The starting design was an 80-residue minibinder that laid two helices and their connecting loop against the target, a SWIM-type domain-containing protein from Thermoprotei (possibly a single domain of it).

Target sequence: MPLDYRGVPGAVSRMLVEPPGRALEAALERRVVRLRCKEDEEGVELYVFHGKDRDYLVFPGRFCTCKDFELNVVIRRAKGACYHLVAYEISRARNSLRDVKVTCEVLFNVVLEVLLTQKSPTLQRLLLT

Starting design: MDEDEEEELERERVFELFKDYIYPIFNILYKLQRKTGKNKNDEKFEQFKERMRKELKKYVGDSDFKDEIDEFEKLFDKYR

Predicted starting complex, target first:
Amino acid sequence: MPLDYRGVPGAVSRMLVEPPGRALEAALERRVVRLRCKEDEEGVELYVFHGKDRDYLVFPGRFCTCKDFELNVVIRRAKGACYHLVAYEISRARNSLRDVKVTCEVLFNVVLEVLLTQKSPTLQRLLLT
Amino acid sequence: MDEDEEEELERERVFELFKDYIYPIFNILYKLQRKTGKNKNDEKFEQFKERMRKELKKYVGDSDFKDEIDEFEKLFDKYR
């Protein structure tokens, strides 16, 4: 029978018992960003892990667009989840998500920048204070 | 289970995982594009679609995943 990596929620739950240090650190540094459109009251809600060098889309309890997830969870089956998924859960539980509202056009561009190049200059500018 | 059968099961597994990955991403992109009221021929979105076609072919070989990507494109045109 084929193995189904849809065991991601279980893997994340187990990792939350003793979280990886990187996941806890990322949550404390507020690296997980919640993005929403200004013009859509109940609209699309997205999560980006804003790393020092790279950005990744995080789909809670499902997957992450990082290379660790692709290589080690999907292809090699060496682990059940990447730490970015755990960082999301910690950030949500501790109310340390960074909230950003933008137009849907800006959000569309951010998503494509992350997917194409794993770094969104648009997001970088939005997060500068 | 012989090697050919195991290889086919592995390809089916990768294909199902790719669908779980690609469908939520395309659904979000189409929803966002719909709300902008433009970008039917957005160059970055077309680049992303082409890259996903290439990635799918890498995992499934000669199998045609293009229909699923085209179904998402048709859905977008339906909202225009």
């Amino acid at each position: 029978m084929p193995l189904d990596y849809r065991g991601v929620p279980g893997a994340v739950s187990r990792m939350l018992v003793e979280p990886p240090g990187r996941a806890l650190e990322a949550a404390l540094e507020r690296r997980v960003v919640r993005l929403r459109c200004k013009e859509d009251e109940e609209g699309v809600e997205l999560y980006v892990f804003h790393g020092k060098d790279r950005d990744y889309l995080v789909f809670p309890g499902r997957f992450c667009t990082c290379k660790d997830f692709e290589l080690n969870v999907v292809i090699r089956r060496a682990k059940g989840a990447c730490y970015h998924l755990v960082a999301y859960e910690i950030s949500r539980a501790r109310n340390s998500l960074r909230d950003v509202k933008v137009t849907c056009e800006v959000l569309f561009n951010v998503v494509l920048e992350v997917l194409l190049t794993q770094k969104s200059p648009t997001l970088q500018r939005l997060l500068l204070t | 289970m012989d090697e050919d059968e195991e290889e086919e099961l592995e390809r089916e597994r990768v294909f199902e995982l790719f669908k779980d990955y690609i469908y939520p991403i395309f659904n979000i992109l189409y929803k966002l594009q719909r709300k902008t009221g433009k970008n039917k021929n957005d160059e970055k979105f077309e680049q992303f679609k082409e890259r996903m076609r290439k990635e799918l072919k890498k995992y499934v070989g000669d199998s045609d995943f293009k229909d699923e990507i085209d179904e998402f494109e048709k859905l977008f045109d339906k909202y225009r």

All structures and binding outcomes described here were predicted by computation, and none was measured.

The binder's first helix ran from the target's Val74, across strand residues Phe59 and Phe63, to a hydrophobic helix bearing Phe108, Val111, Leu112, Leu115 and Leu116. The second binder helix also covered that target helix. Nearby, binder Lys35 and Lys38 formed salt bridges with target Asp40 and Glu105. Each mutant was made from the best design so far, called the parent, and replacements always refer to the binder.

The Glu3Tyr + Phe48Tyr mutant was predicted to perform better against the target than the starting design. Position 3 stayed off the interface, and Tyr48, in the second helix, lay against target Leu115 and Leu116 as the phenylalanine had. The aromatic ring was preserved, but the contacts did not explain the gain. This mutant became the parent.

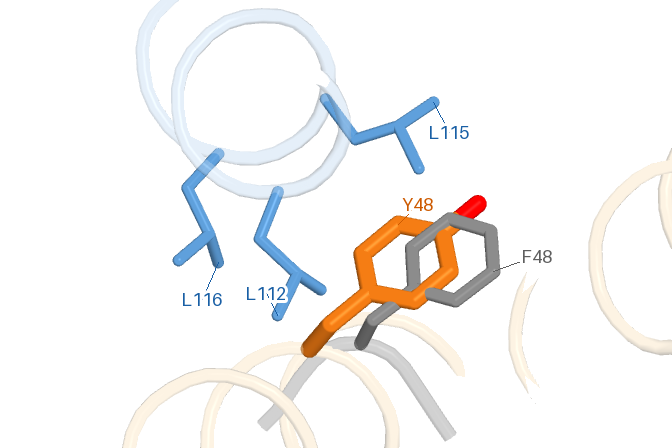
Phe48Tyr beside target Leu112, Leu115 and Leu116, with the old side chain gray, the new one orange and target residues blue. Dashes in these pictures mark polar contacts in a single prediction; the text follows the consensus of the predictions, so the two can differ.

Bearing Ile28Thr + Gln33Lys + Asn39Lys + Phe45Ile, the binder was expected to bind less strongly. Thr28 kept target Leu46 but lost Phe59, Lys33 only grazed target Phe108, and loop position 39 remained out of contact. Ile45 still met target Phe108 but no longer Leu112. Thinner hydrophobic coverage was a plausible cause, though no single replacement could be blamed.

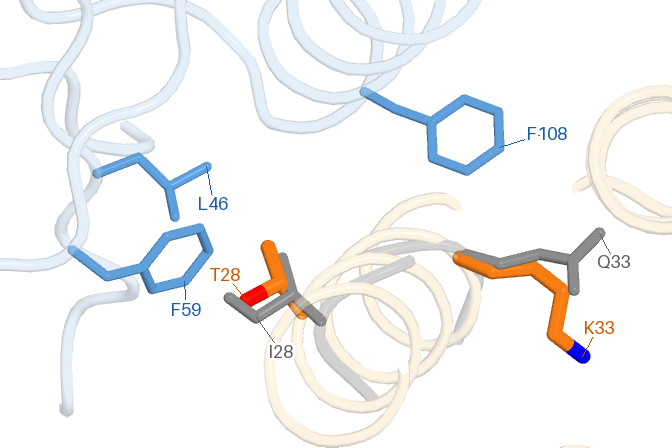
Ile28Thr and Gln33Lys with target Leu46, Phe59 and Phe108.

Applied to the parent, Phe18Leu + Pro24Asp was predicted to benefit binding. Position 18 did not engage the target. In the first helix, Pro24 had touched target Phe63; Asp24 kept that contact, reached Phe59 and formed a salt bridge with target Arg62, as did binder Asp20. Charge pairing probably helped, and removing a mid-helix proline may have too. Both replacements were carried forward.

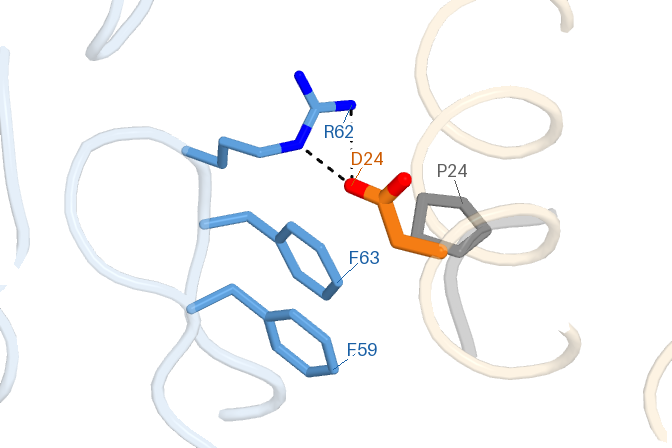
Pro24Asp with target Phe59, Arg62 and Phe63.

For Tyr21Gln + Lys35Leu, the computed effect on binding was negative. Gln21 retained target Phe63 but lost the tyrosine's contact with Phe69. Leu35 stayed beside target Asp40 and Cys104 but, being uncharged, could not keep the salt bridge to Asp40. Binder Asp20 also lost its bridges to target Arg6 and Arg62, so several losses may have contributed.

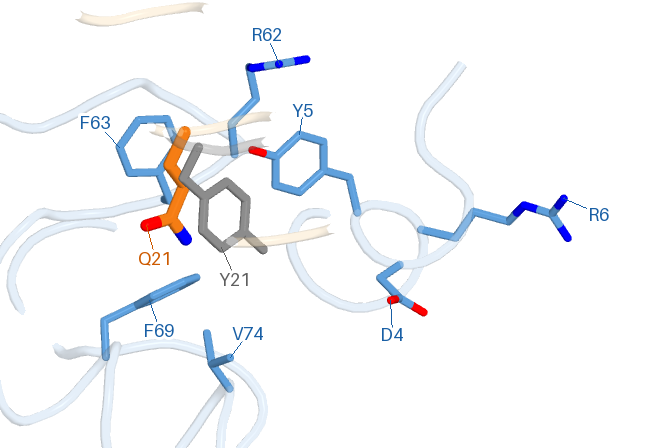
Tyr21Gln with nearby target residues, including Phe63, Phe69 and Val74.

With Leu32Arg + Gln33Val, the complex was predicted to form far less readily. Leu32 had nestled among target Val44, Leu107 and Phe108, whereas Arg32 found no lasting partner and the binder adopted a different pose. Val33 touched target Glu105 and Phe108 in that arrangement. The likeliest explanation was that the hydrophobic site could not accommodate a charge.

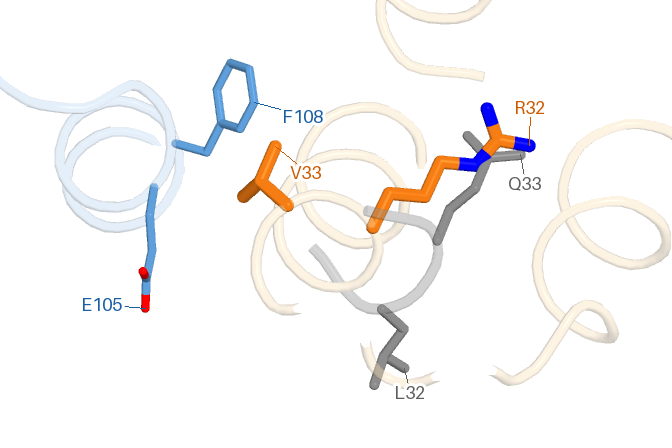
Leu32Arg and Gln33Val with target Glu105 and Phe108, the old binder laid onto the new pose.

The Asp42Glu + Lys44Tyr mutant performed far worse than the parent in the prediction. Loop residue 42 gave up a marginal contact with target Phe108. Tyr44 still covered target Leu112 and Leu116 but lacked the lysine's hydrogen bond to Asn109. A flexible, positive hydrogen-bond donor may suit this spot better than a ring, although the contacts hardly accounted for so large a drop.

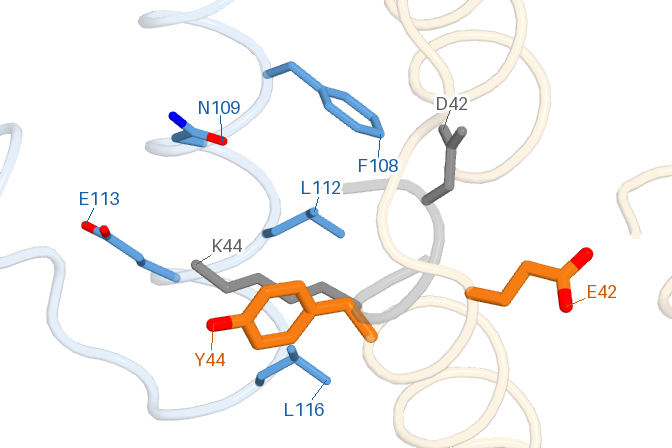
Lys44Tyr and Asp42Glu with target Phe108, Asn109, Leu112, Glu113 and Leu116.

Carrying Leu29Ser + Gln33Tyr, the binder was modelled as binding much less strongly. Leu29 had been seated against target Phe108, Val111, Leu112 and Leu115, a surface the small, polar serine scarcely reached. Tyr33 met target Phe108, as the glutamine had. Emptying the middle of the hydrophobic interface was probably the main cost.

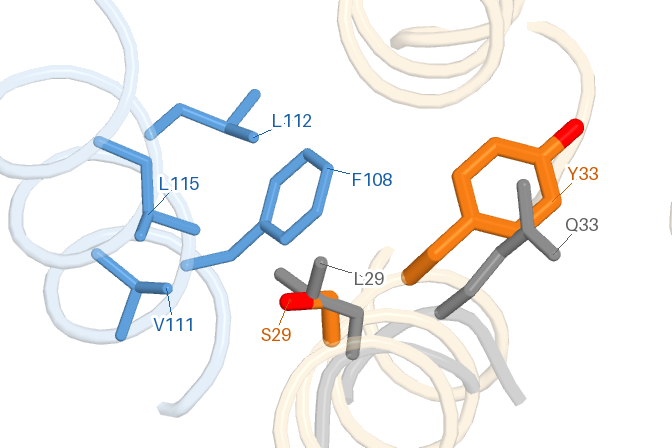
Leu29Ser and Gln33Tyr with target Phe108, Val111, Leu112 and Leu115.

Arg11Lys + Val14Leu + Tyr21Gln + Lys44Arg was predicted to be beneficial for binding. Position 11 stayed clear of the target, while the longer Leu14 added target Glu70 to the valine's contact with Ile75. Gln21 again gave up target Phe69, evidently a tolerable loss here. Arg44 preserved the hydrogen bond to target Asn109 and the contacts with Leu112 and Leu116. Binder Lys31 also gained a salt bridge to target Asp40. No replacement could be credited alone, and all four passed into the new parent.

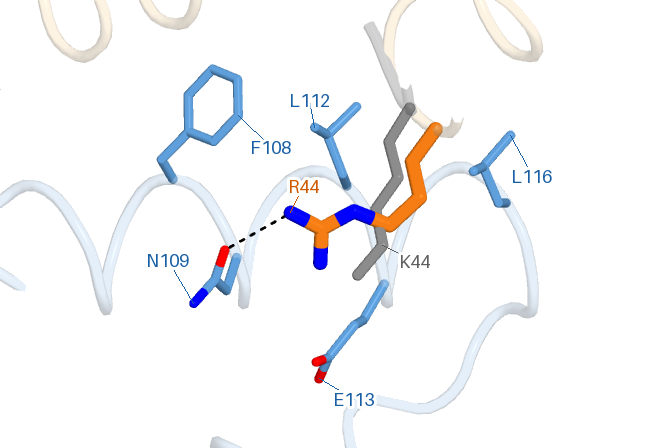
Lys44Arg with target Phe108, Asn109, Leu112, Glu113 and Leu116.

The computed outcome of Leu29Asp + Lys31Met + Lys38Met + Arg44Phe was strongly negative. Asp29 brought a charge to the hydrophobic patch, keeping target Phe108 but losing Val111 and Leu112. Met31 and Met38 forfeited the salt bridges to target Asp40 and Glu105, although Met38 gained contact with Cys104 and Phe108. Like tyrosine before it, Phe44 made no hydrogen bond to target Asn109. Any of these could have mattered.

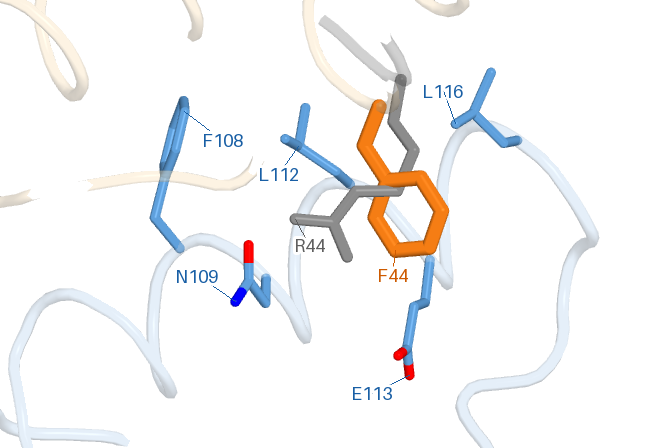
Arg44Phe with target Phe108, Asn109, Leu112, Glu113 and Leu116.

After Lys35Leu + Lys40Glu, the complex was expected to form less readily. Binder position 40, in the loop, made no stable contact with either side chain. Leu35 once more sat by target Asp40 and Cys104 without a salt bridge. That loss was the most direct explanation, though the charge reversal could have acted at a distance.

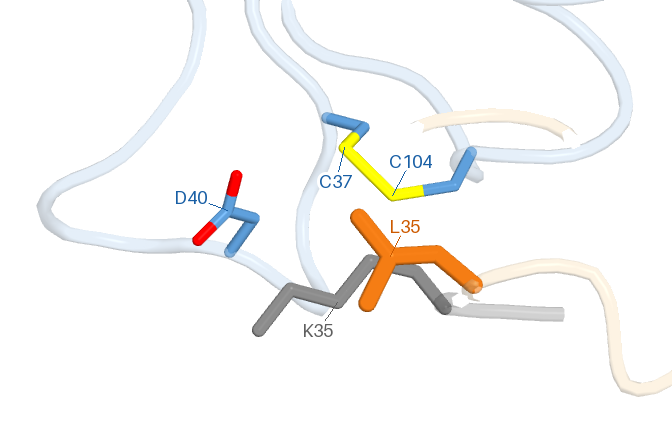
Lys35Leu with target Cys37, Asp40 and Cys104.

Against the target, Arg13Trp + Lys31Ala + Asp42Glu + Phe45Leu was predicted to perform far worse than the parent. Trp13 kept target Arg77 but lost Val74, Ile75 and the arginine's hydrogen bond to the Ile75 backbone. Ala31 could not pair with target Asp40, Glu42 left Phe108, and Leu45 fell short of Leu112. The pose shifted, perhaps because several anchors loosened together.

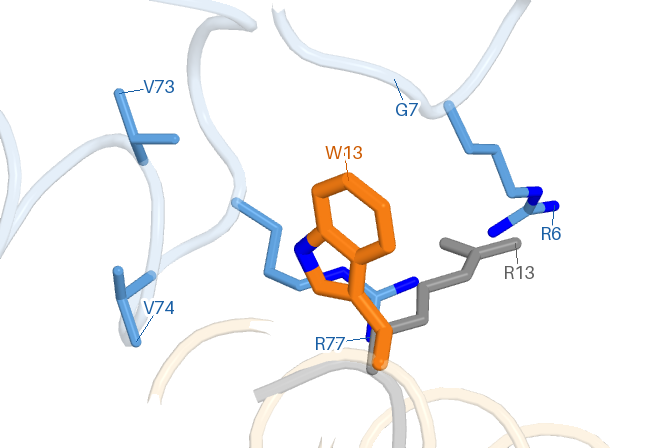
Arg13Trp with target residues including Val74 and Arg77, the old binder laid onto the new pose.

With Glu10Trp + Arg13Trp + Asp24Leu + Ile28Gln, predicted binding was much weaker. Trp10 stayed against target Ile75 and hydrogen-bonded to its backbone, while Trp13 lost Ile75 and reached target Leu3 and Tyr5. Leu24 abandoned the salt bridge to target Arg62, and Gln28 traded target Phe59 for Leu46. Binder Leu14 also lost target Glu70 and Ile75. The added aromatic bulk apparently did not make up for these losses.

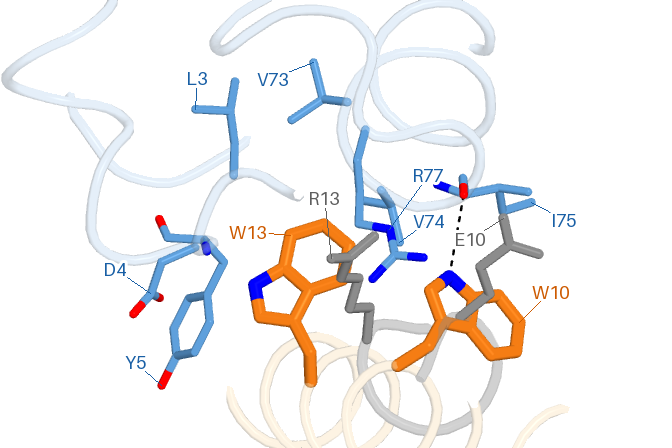
Arg13Trp and Glu10Trp with target residues including Leu3, Tyr5, Val74, Ile75 and Arg77.

Applied to the parent, Tyr23His + Gln33Ala was predicted to be detrimental. Position 23 was outside the interface before and after, and position 33 only brushed target Phe108 in either form. The contacts offered no explanation for the decline.

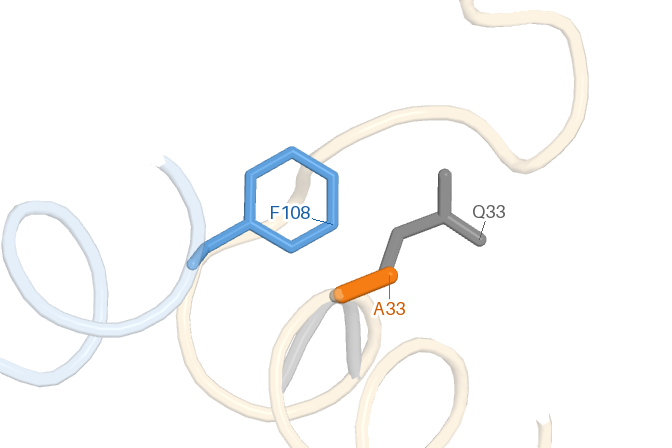
Gln33Ala beside target Phe108.

For Leu32Pro + Arg51Gln, the computed outcome was negative. Pro32 kept target Cys104 but let go of Val44, Leu107 and Phe108, and proline also tends to disrupt a helix. In the second helix, Gln51 lacked the arginine's hydrogen bond to the backbone of target Leu115. Both changes plausibly contributed.

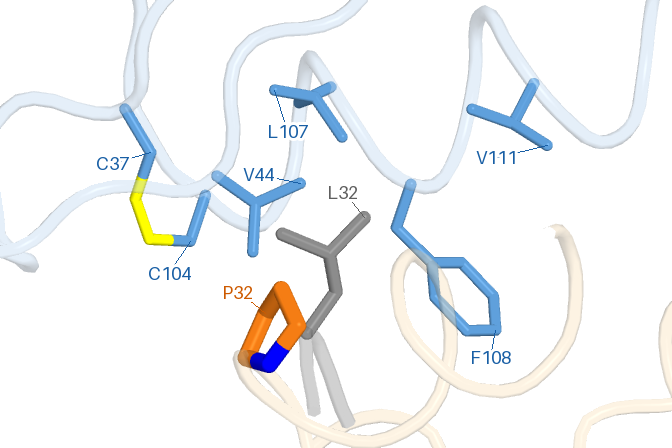
Leu32Pro with target Cys37, Val44, Cys104, Leu107, Phe108 and Val111.

Given Asn41Leu + Phe45Ile, the complex was predicted to form less readily. Loop position 41 had no persistent partner either way. Ile45 touched target Phe108 but missed Leu112, as had every smaller side chain tried there, suggesting that the phenyl ring was needed to span them.

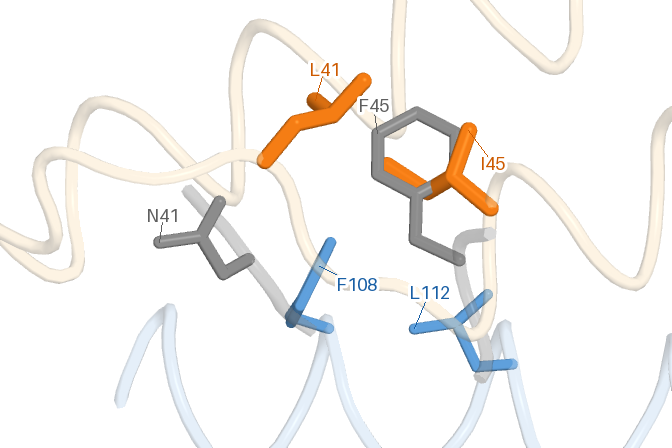
Phe45Ile and Asn41Leu with target Phe108 and Leu112.

The Lys35Leu + Arg51His mutant was expected to perform worse than the parent. Leu35 again lost the salt bridge to target Asp40, and the shorter His51 dropped away from the target's Leu115 backbone. All mutants containing Lys35Leu had fared worse, which pointed to a role for the lysine, although it was never replaced alone.

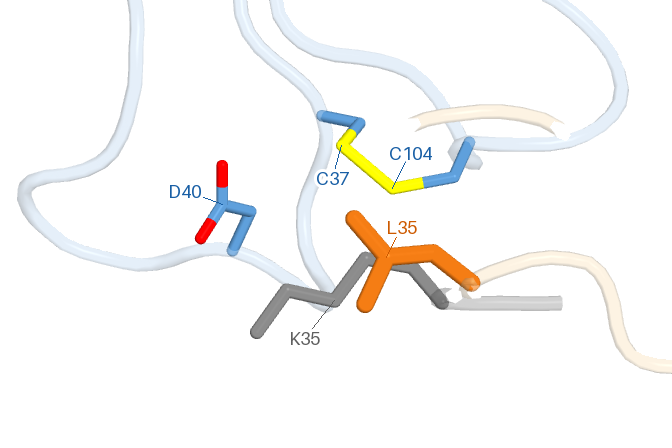
Lys35Leu beside target Cys37, Asp40 and Cys104.

Bearing Ile28Thr + Arg34Lys, the binder was predicted to bind with about the same strength. Thr28 exchanged target Phe59 for Leu46, and position 34 remained out of contact. Binder Lys31 lost its salt bridge to target Asp40 without evident cost. The parent was retained, and the result suggested that the earlier decline with Ile28Thr owed more to the accompanying replacements.

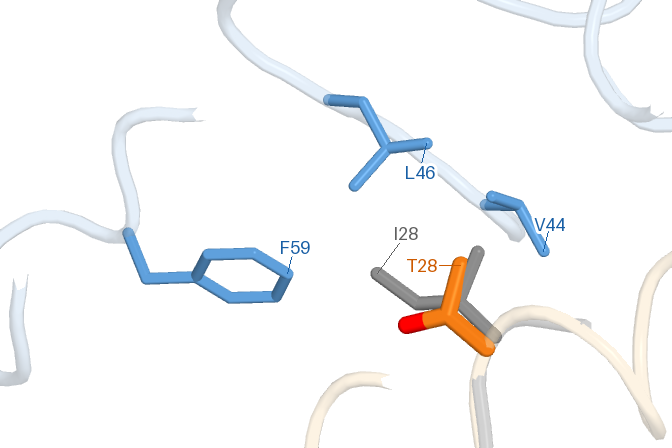
Ile28Thr with target Val44, Leu46 and Phe59.

The best design overall carried Glu3Tyr + Arg11Lys + Val14Leu + Phe18Leu + Tyr21Gln + Pro24Asp + Lys44Arg + Phe48Tyr. It was predicted to bind far better than the starting design, with a confidently modelled interface.

Final design: MDYDEEEELEKERLFELLKDQIYDIFNILYKLQRKTGKNKNDERFEQYKERMRKELKKYVGDSDFKDEIDEFEKLFDKYR

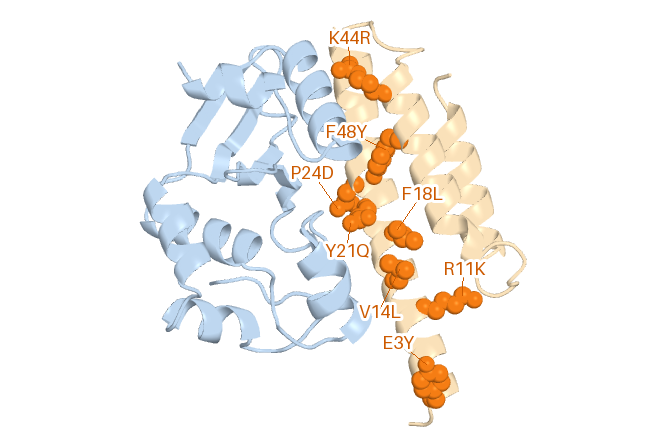
The whole final complex, with the target pale blue, the binder pale orange and side chains that differ from the start as orange spheres.

The predictions favored a hydrophobic center, with leucines at binder positions 29 and 32 and phenylalanine at 45 covering the target's Phe108 and its neighbors. Binder Leu14, Leu17 and Ile25 extended the contact across target Ile75, Val74, Phe63 and Phe59, while position 28 tolerated threonine. Around that center, they favored acids at 20 and 24 facing target Arg62, lysine at 35 facing target Asp40, lysine or arginine at 44 for target Asn109, and arginines at 13 and 51 to hydrogen-bond with the target backbone. These preferences were inferred from combined replacements. The changes to avoid were polar or charged residues at 29, arginine or proline at 32, smaller side chains at 45, aromatics at 13 or 44, and greasy substitutes for the charged residues at the rim.